Nanobody design against an Actinomycetes DUF2218 protein

The target is a DUF2218 domain-containing protein from Actinomycetes, possibly a single domain of it: MSDERSSTASVSTTSPERYAKQLAAHLGRRAQVRQIDGDTEITFDEGACLLQPGDNVLHLRASSRDEDGLAIVKDVVGRHLERFGQRHELRVDWHDE

The starting binder is a nanobody, numbered sequentially along its chain: QVKLEESGGGSVQTGGSLRLTCAASGRTSDIYAMGWFRQAPGKEREFVSGIRWVNGRAGYADSVKGRFTISRDNAKNTVDLQMNSLKPEDTAIYYCAAIDLDNFGVREEDFGYWGQGTQVTVSS

The two are predicted to dock like this:
């Protein structure tokens, strides 16, 4: 059984659904996007990230087979979200599990 | 836009060493990866080495493994290529290149920013 590595972040925002859609639209130009009961899964060659809108929060869960792939998923998703939320000073703080 | 400027090129004898530096300026927060390519007279441009910006993971062409070392300094927005045990076959114009975060890939076609190049000449 392969080890899966994961990391999570909970991003406070009044617009979690909007940011999830924005991430999906932008990253979907090069990654695969799938909708799962109101959640969004973005799949890269290096791993995946699940976007889960909640009450004034967007939950992120990045996963990969190894630490290098996990770092890449966190970097791509996190930097894009911070760029989209720059006006509101959004920060993505990852917590490895 | 990201601008790239190479330095450190020059002439050395076989067995010598050179250190190339590439300085990035402009929207450096957009950098996903940086690397070095080279083009010898009459030949196609070829990949030499690349490095991932987030974690420093490096890759090398087979022809330079063990002799060249790539490194980055995120604070200075620079990438260095330490070239040891140089051979006449290493003679080329060396180009710094970078991949934008939006093109999160590692193929030559994903490099969207290029420097002007610096000449490296290795004599017998």
């Amino acid at each position: 059984m392969s080890d899966e590595r994961s990391s999570t972040a909970s991003v406070s925002t009044t617009s979690p659904e909007r940011y999830a859609k924005q991430l999906a639209a932008h990253l979907g130009r090069r990654a695969q996007v799938r909708q799962i009961d109101g959640d969004t899964e973005i799949t890269f060659d290096e791993g995946a990230c699940l976007l889960q809108p909640g009450d004034n929060v967007l939950h992120l869960r990045a996963s990969s087979r190894d630490e290098d792939g996990l770092a890449i998923v966190k970097d791509v998703v996190g930097r894009h979200l911070e760029r989209f939320g720059q006006r509101h000073e959004l920060r993505v703080d990852w917590h490895d599990e | 836009q990201v601008k790239l400027e190479e330095s450190g090129g020059g002439s050395v004898q076989t067995g010598g060493s050179l250190r190339l530096t590439c300085a990035a300026s402009g929207r450096t927060s957009d950098i996903y990866a940086m690397g070095w390519f080279r083009q010898a007279p009459g030949k196609e441009r070829e990949f030499v080495s690349g490095i991932r910006w987030v974690n420093g993971r490096a890759g090398y062409a087979d022809s330079v493994k063990g002799r060249f070392t790539i490194s980055r300094d995120n604070a200075k927005n620079t990438v260095d290529l330490q070239m040891n045990s140089l051979k006449p076959e290493d003679t080329a114009i060396y180009y710094c290149a970078a991949i934008d975060l939006d093109n999160f890939g590692v193929r030559e076609e994903d490099f969207g920013y290029w420097g002007q190049g610096t000449q490296v000449t290795v004599s017998s």

All structures and binding outcomes here are computed predictions, not measurements.

1. Q: What does S29P + Y32R + F104L do to the starting binder?
A: Predicted affinity falls sharply, with no reliable placement on the target. In the starting design, which remains the running best, CDR1's S29 makes a backbone hydrogen bond to target R79 and Y32 rests on target I72 and V76. CDR3's F104 lies against target L27, R30, F44 and V76. Shrinking that ring and putting a charge beside hydrophobic residues could both hurt, but their effects cannot be separated.

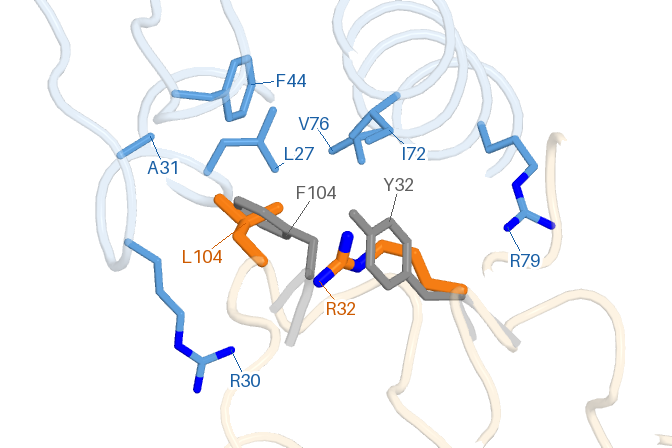
F104L and Y32R near target L27, F44, I72 and V76, with old side chains gray, new ones orange and target residues blue. Throughout, dashed lines are the polar contacts of just the one model drawn; the discussion ignores those that don't recur across predictions.

2. Q: How does I31V + R57K + L101S compare with the starting design?
A: Predicted affinity drops steeply, and the complex becomes uncertain. Before mutation, the backbone of I31 bonds to target R79, CDR2's R57 pairs with target D68, and CDR3's L101 touches target V76, R79, H80 and R83. Small, polar serine is the least conservative replacement and the likeliest cause, though it is not tested alone.

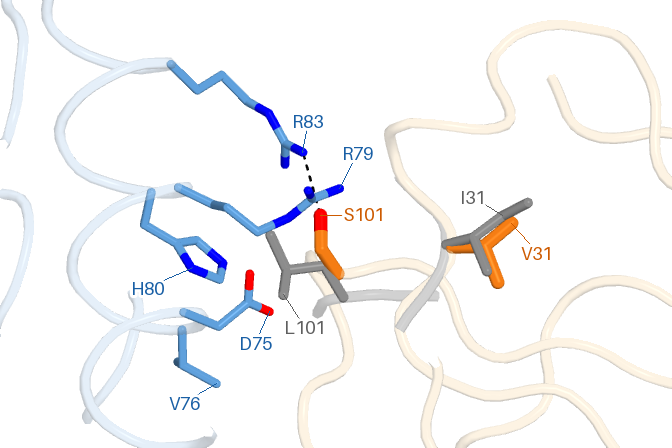
L101S and I31V beside target V76, R79, H80 and R83.

3. Q: What follows from N55S + F104Y + D110Q?
A: The result is a large fall in predicted affinity, without a dependable binding position. The original N55 hydrogen-bonds to target D68, and D110 forms a salt bridge with target R30. Serine may not reach as far, glutamine lacks the charge, and tyrosine brings a hydroxyl to a largely hydrophobic patch. Any of these could matter.

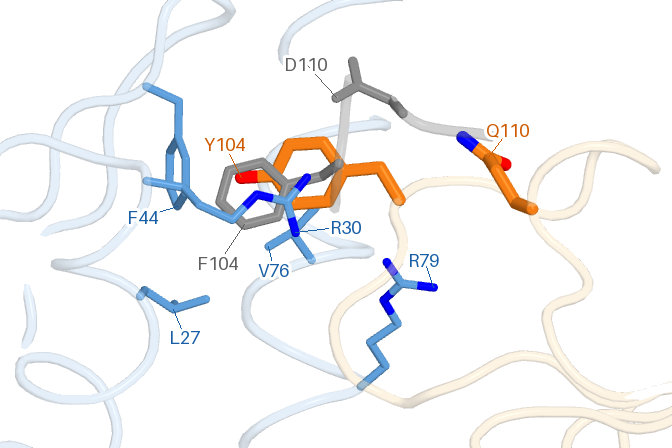
F104Y and D110Q with target L27, R30, F44 and V76.

4. Q: How does Y32A + V54W + F104I fare?
A: Predicted affinity falls far, and the binder has no settled position. The mutations remove the rings that cover target I72 and V76 (Y32) and the patch around target F44 (F104), while adding bulk where CDR2's V54 meets target D75. Lost coverage and crowding are both plausible. The starting design is still the running best.

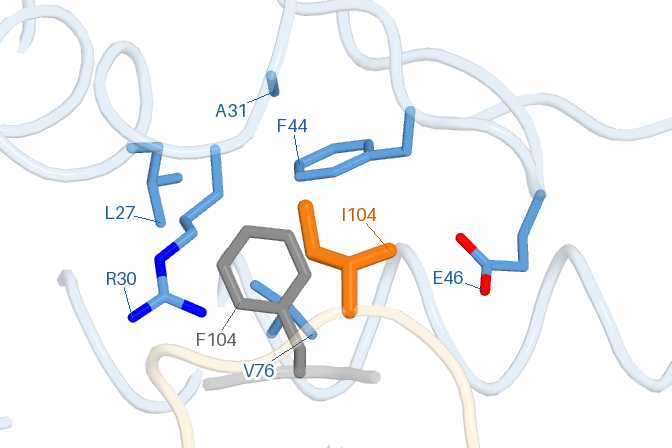
F104I among target L27, R30, F44 and V76.

5. Q: What does R57K do on its own?
A: Predicted affinity rises, and this becomes the running best. Like arginine, the binder's lysine lies against target D68 and forms a salt bridge with it, so the contacts do not explain the gain. The result does suggest that R57K is not behind the fall in trial 2.

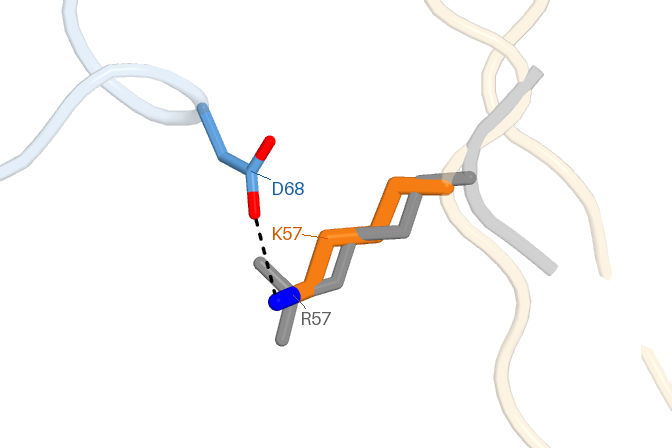
R57K next to target D68.

6. Q: What is the effect of S29D?
A: Predicted affinity holds about level, and the mutation is not kept. Serine and aspartate both hydrogen-bond to target R79 through the backbone. The added negative charge finds no partner, which probably explains why it brings no benefit.

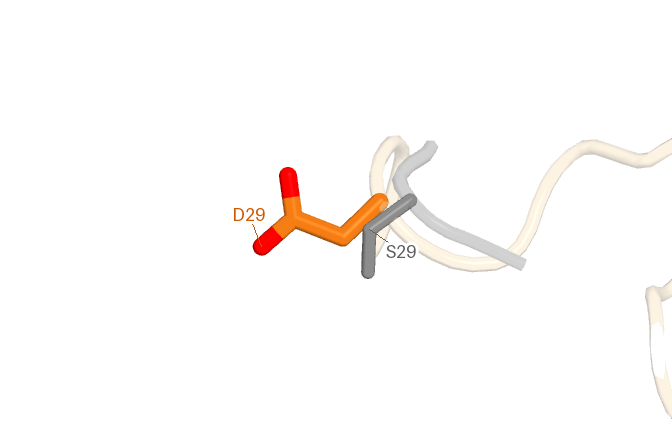
S29D, with no target residue close enough to be drawn.

7. Q: What happens with V106T?
A: There is little change in predicted affinity, so V106 stays. Neither valine nor the similarly shaped, more polar threonine makes lasting contact with the target from this CDR3 position.

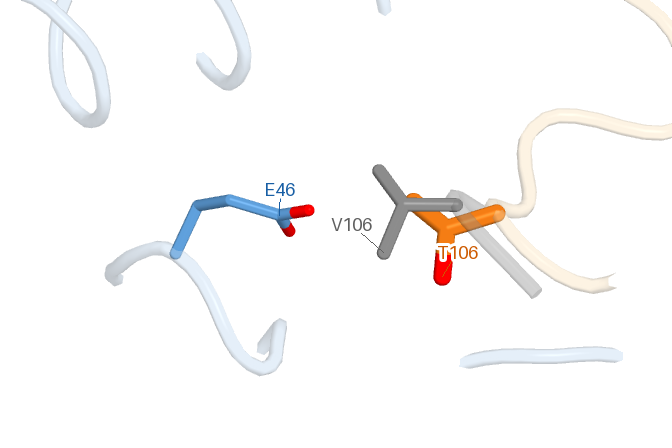
V106T shown with target E46.

8. Q: How does Y32H + K57Y + L101Q compare with the running best?
A: Predicted affinity falls heavily, and no trustworthy complex emerges. In the running best, Y32 covers target I72 and V76, K57 pairs with target D68, and L101 leans on target R79 and H80. Two hydrophobic contacts turn more polar as a salt bridge loses its positive partner, so the cause may be shared.

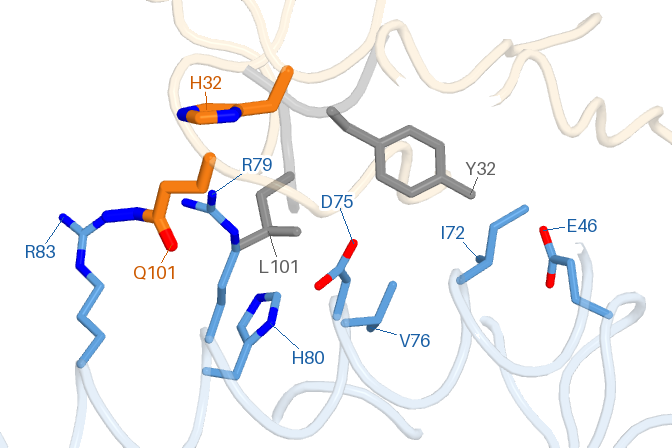
L101Q and Y32H near target I72, V76, R79 and H80.

9. Q: What does I31M do?
A: Predicted affinity is essentially unchanged, and I31 is retained. Methionine preserves the backbone hydrogen bond to target R79. As at binder position 29, the main chain makes the contact, so the side chain seems to have some freedom.

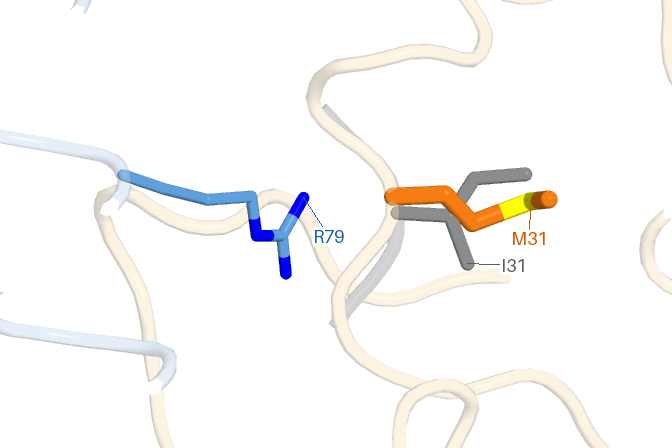
I31M beside target R79.

10. Q: What comes of V54K?
A: This single mutation sends predicted affinity far down and leaves the binder's placement in doubt. V54 sits against target D75, which might seem a good partner for lysine. However, target K74 and R79 are also nearby, so charge repulsion, or the loss of a nonpolar contact, may outweigh any attraction.

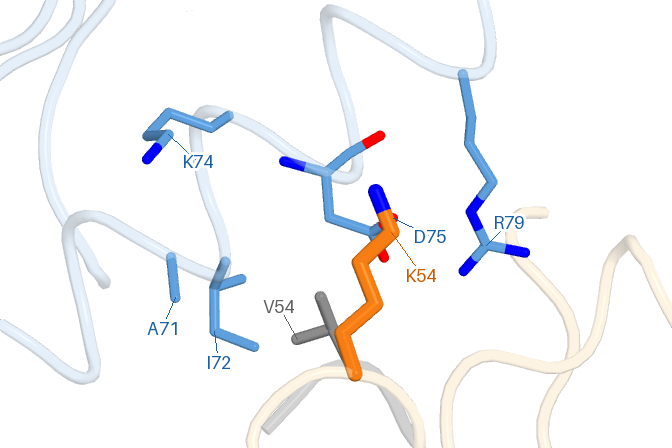
V54K laid onto the earlier design's pose, near target K74, D75 and R79.

11. Q: How does I31T + D102W + F104W fare?
A: Predicted affinity falls, so the R57K design remains the running best. T31 keeps the backbone bond to target R79. In CDR3, D102 hydrogen-bonds to target H26 and H80 and forms a salt bridge with R83. W102 trades these for backbone bonds to target H26 and R29 and close contact with H26, H80, R83 and F84. W104 gains target H80 and a backbone bond to R30, but loses F44.

Elsewhere, binder Y32 leaves target I72, while binder N55 and K57 loosen their hold on target D68. Two tryptophans together may shift the binder enough to cost more than they add.

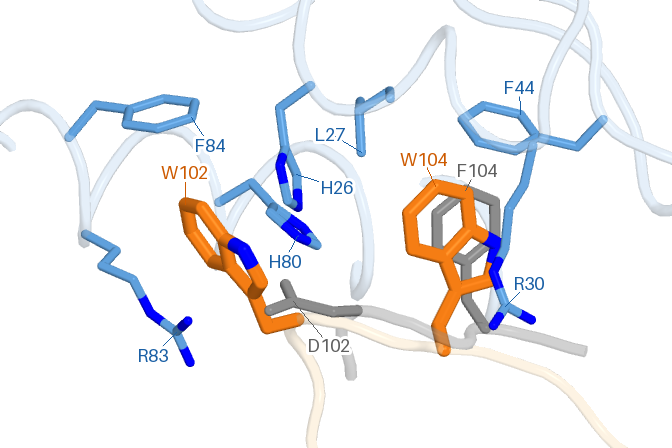
F104W and D102W among target H26, L27, R30, H80, R83 and F84.

12. Q: What does R52Y + N55V + D102H do?
A: Predicted affinity rises, and all three are carried into the running best. In CDR2, Y52 keeps arginine's contact with target I72 but gives up a salt bridge to target E46. V55 exchanges the hydrogen bond to target D68 for nonpolar contact with A71 and I72. H102 drops aspartate's side-chain bonds, settling against target H26 and R29 with a backbone bond to R29.

Binder N103 also gains a backbone bond to target R30, while Y32 loses target I72 and K57 loses its salt bridge to target D68. Closer surface fit and new backbone bonds apparently outweigh three lost salt bridges, though no single mutation can be credited.

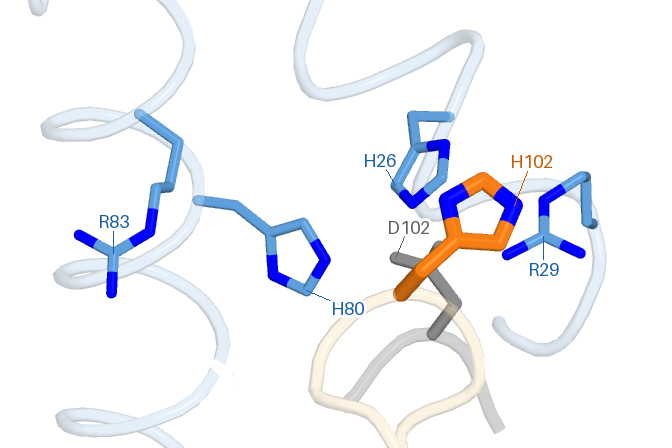
D102H with target H26, R29, H80 and R83.

13. Q: What is the result of A33Y + V54Y + F104W?
A: Predicted affinity climbs, making this the running best. Position 33 in CDR1 has no lasting target contact as alanine or tyrosine. Y54 lies against target R79 where valine touched D75, and an aromatic ring is a good general partner for arginine. W104 retains all of phenylalanine's contacts, including target F44, and adds H80 and a backbone bond to R30.

Binder V55 now reaches target D75, and binder D100 forms a salt bridge with target R83. The gain belongs to the set, and the contrast with trial 11 suggests that the value of F104W depends on its neighbors.

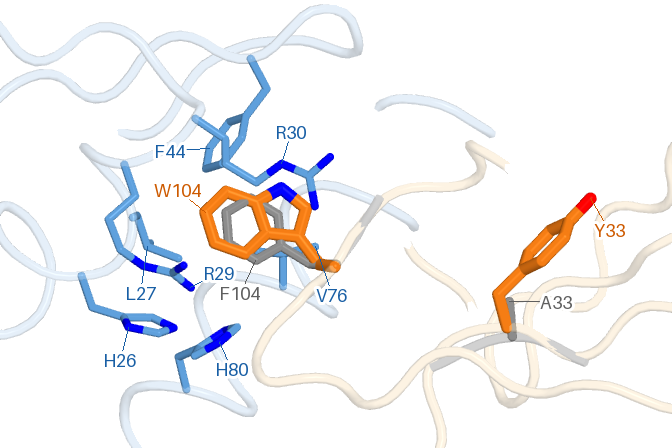
F104W and A33Y shown with target L27, R30, F44, V76 and H80.

14. Q: What does W104S do?
A: Predicted affinity plunges. Serine touches only target V76, giving up L27, R30, F44, H80 and the backbone bond to R30. With just one residue changed, this is good evidence that the large side chain at binder position 104 anchors the modelled interface.

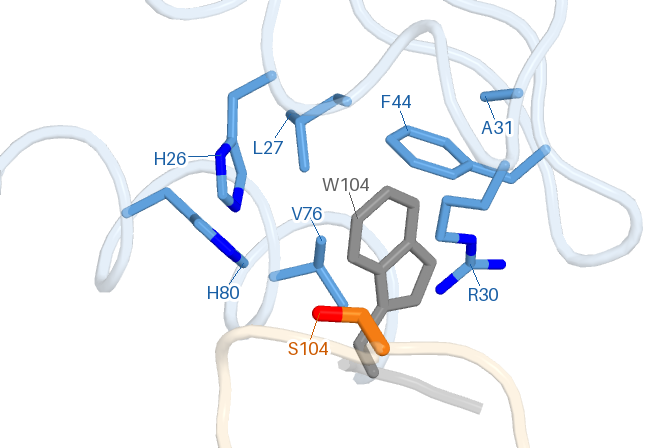
W104S among target L27, R30, F44, V76 and H80.

15. Q: How does D100E + L101W + W104L compare with the running best?
A: Predicted affinity falls by a wide margin. E100 keeps the charge but loses the salt bridge to target R83. W101 contacts target H80 and R83, losing leucine's contact with R79 and its backbone bond to H80. L104 still meets target L27, R30 and F44, but not V76 or H80, and its backbone bond to R30 is gone. Binder H102 also loses a backbone bond to target H26, suggesting that the whole loop fits less well.

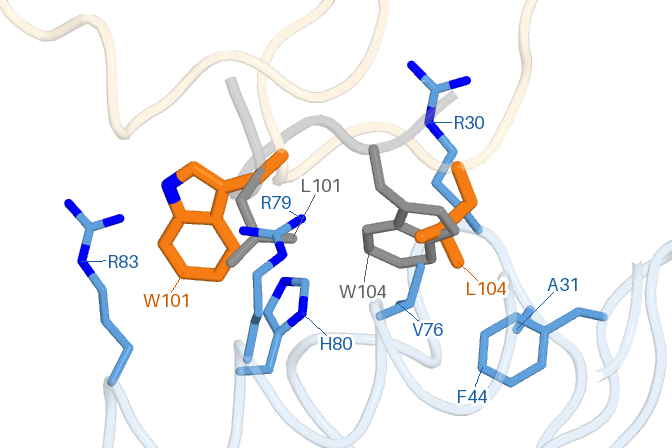
W104L and L101W near target R30, F44, H80 and R83.

16. Q: What happens with L101W + W104A + D110E?
A: A steep fall in predicted affinity comes with an unreliable placement. Tryptophan adds bulk where L101 meets target R79 and H80, and glutamate lengthens the side chain that pairs with target R30. Given trial 14, cutting W104 down to alanine could be enough to explain the loss.

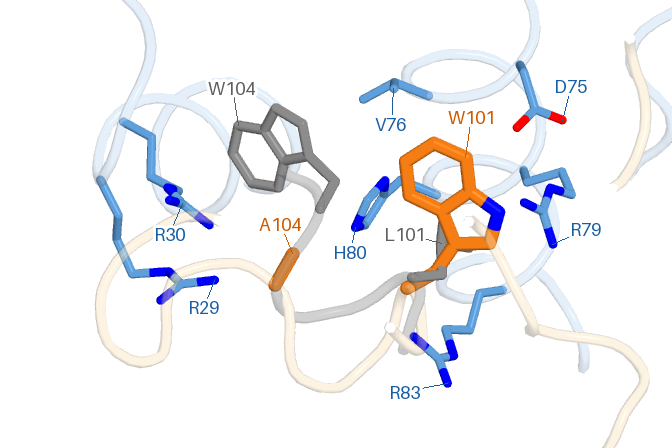
W104A and L101W laid onto the earlier design's pose, near target R30, V76, R79 and H80.

17. Q: What follows from D30E + Y52F + V55K?
A: Predicted affinity is much lower, and the complex is again uncertain. In the running best, CDR1's D30 pairs with target R83, Y52 touches target I72, and V55 nestles against target A71, I72 and D75. The first two mutations are conservative, so a charge on that mostly nonpolar patch is the leading, unproven suspect.

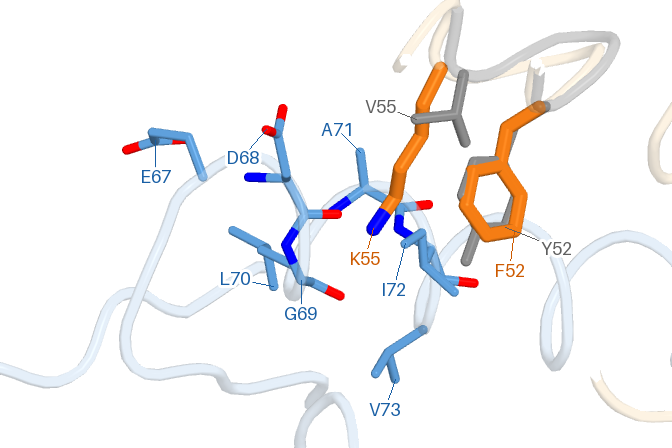
V55K and Y52F laid onto the earlier design's pose, near target D68, A71 and I72.

18. Q: What is the effect of W104P?
A: Predicted affinity falls sharply, and W104 stays. Like serine, proline contacts only target V76. Binder V55 also loses target D75, and binder D100 loses its salt bridge to target R83. Proline is nonpolar but probably too small to span the patch, and it may distort the loop.

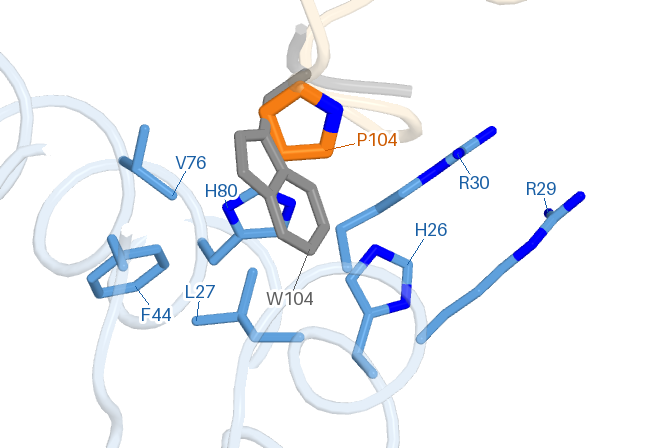
W104P among target L27, R30, F44, V76 and H80.

The best design overall comes from trial 13 and carries A33Y + R52Y + V54Y + N55V + R57K + D102H + F104W. Its interface is confidently modelled, and its predicted affinity is far above that of the start.

Final sequence: QVKLEESGGGSVQTGGSLRLTCAASGRTSDIYYMGWFRQAPGKEREFVSGIYWYVGKAGYADSVKGRFTISRDNAKNTVDLQMNSLKPEDTAIYYCAAIDLHNWGVREEDFGYWGQGTQVTVSS

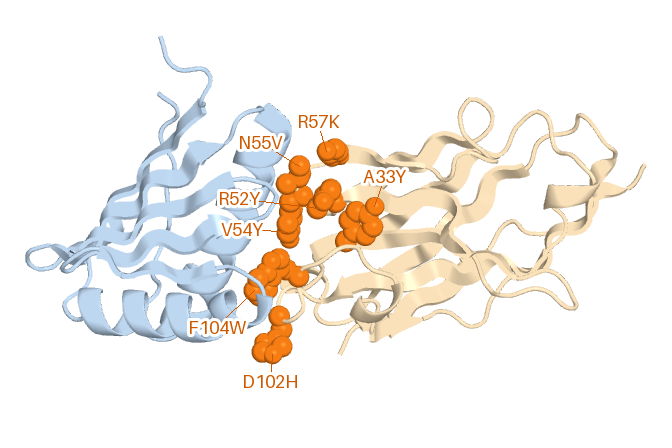
The final complex, with the target pale blue, the binder pale orange and side chains that differ from the start as orange spheres.

Against this target, the predictions favor a large aromatic side chain at binder position 104, with the best design's tryptophan spanning target L27, R30, F44, V76 and H80. Beside it, binder L101 covers target R79 and H80, and the backbone of residues 101 to 104 bonds to target H26, R29, R30 and H80.

They also favor uncharged, aromatic or aliphatic residues along the target's A71 to R79 helical face, supplied by binder Y32, Y52, Y54 and V55, with K57 beside target D68. Acidic residues suit the target's arginines: binder D30 and D100 pair with R83, and D110 with R30, although binder R107 leaves a like charge near that same arginine. Most of these preferences rest on contacts and combined mutations. Binder positions 29, 31 and 106 tolerate the single changes tried, without gain.

The clearest things to avoid are small residues at binder position 104 and lysine at 54. Replacing L101 or putting lysine at 55 also looks risky, though these are tested only alongside other mutations.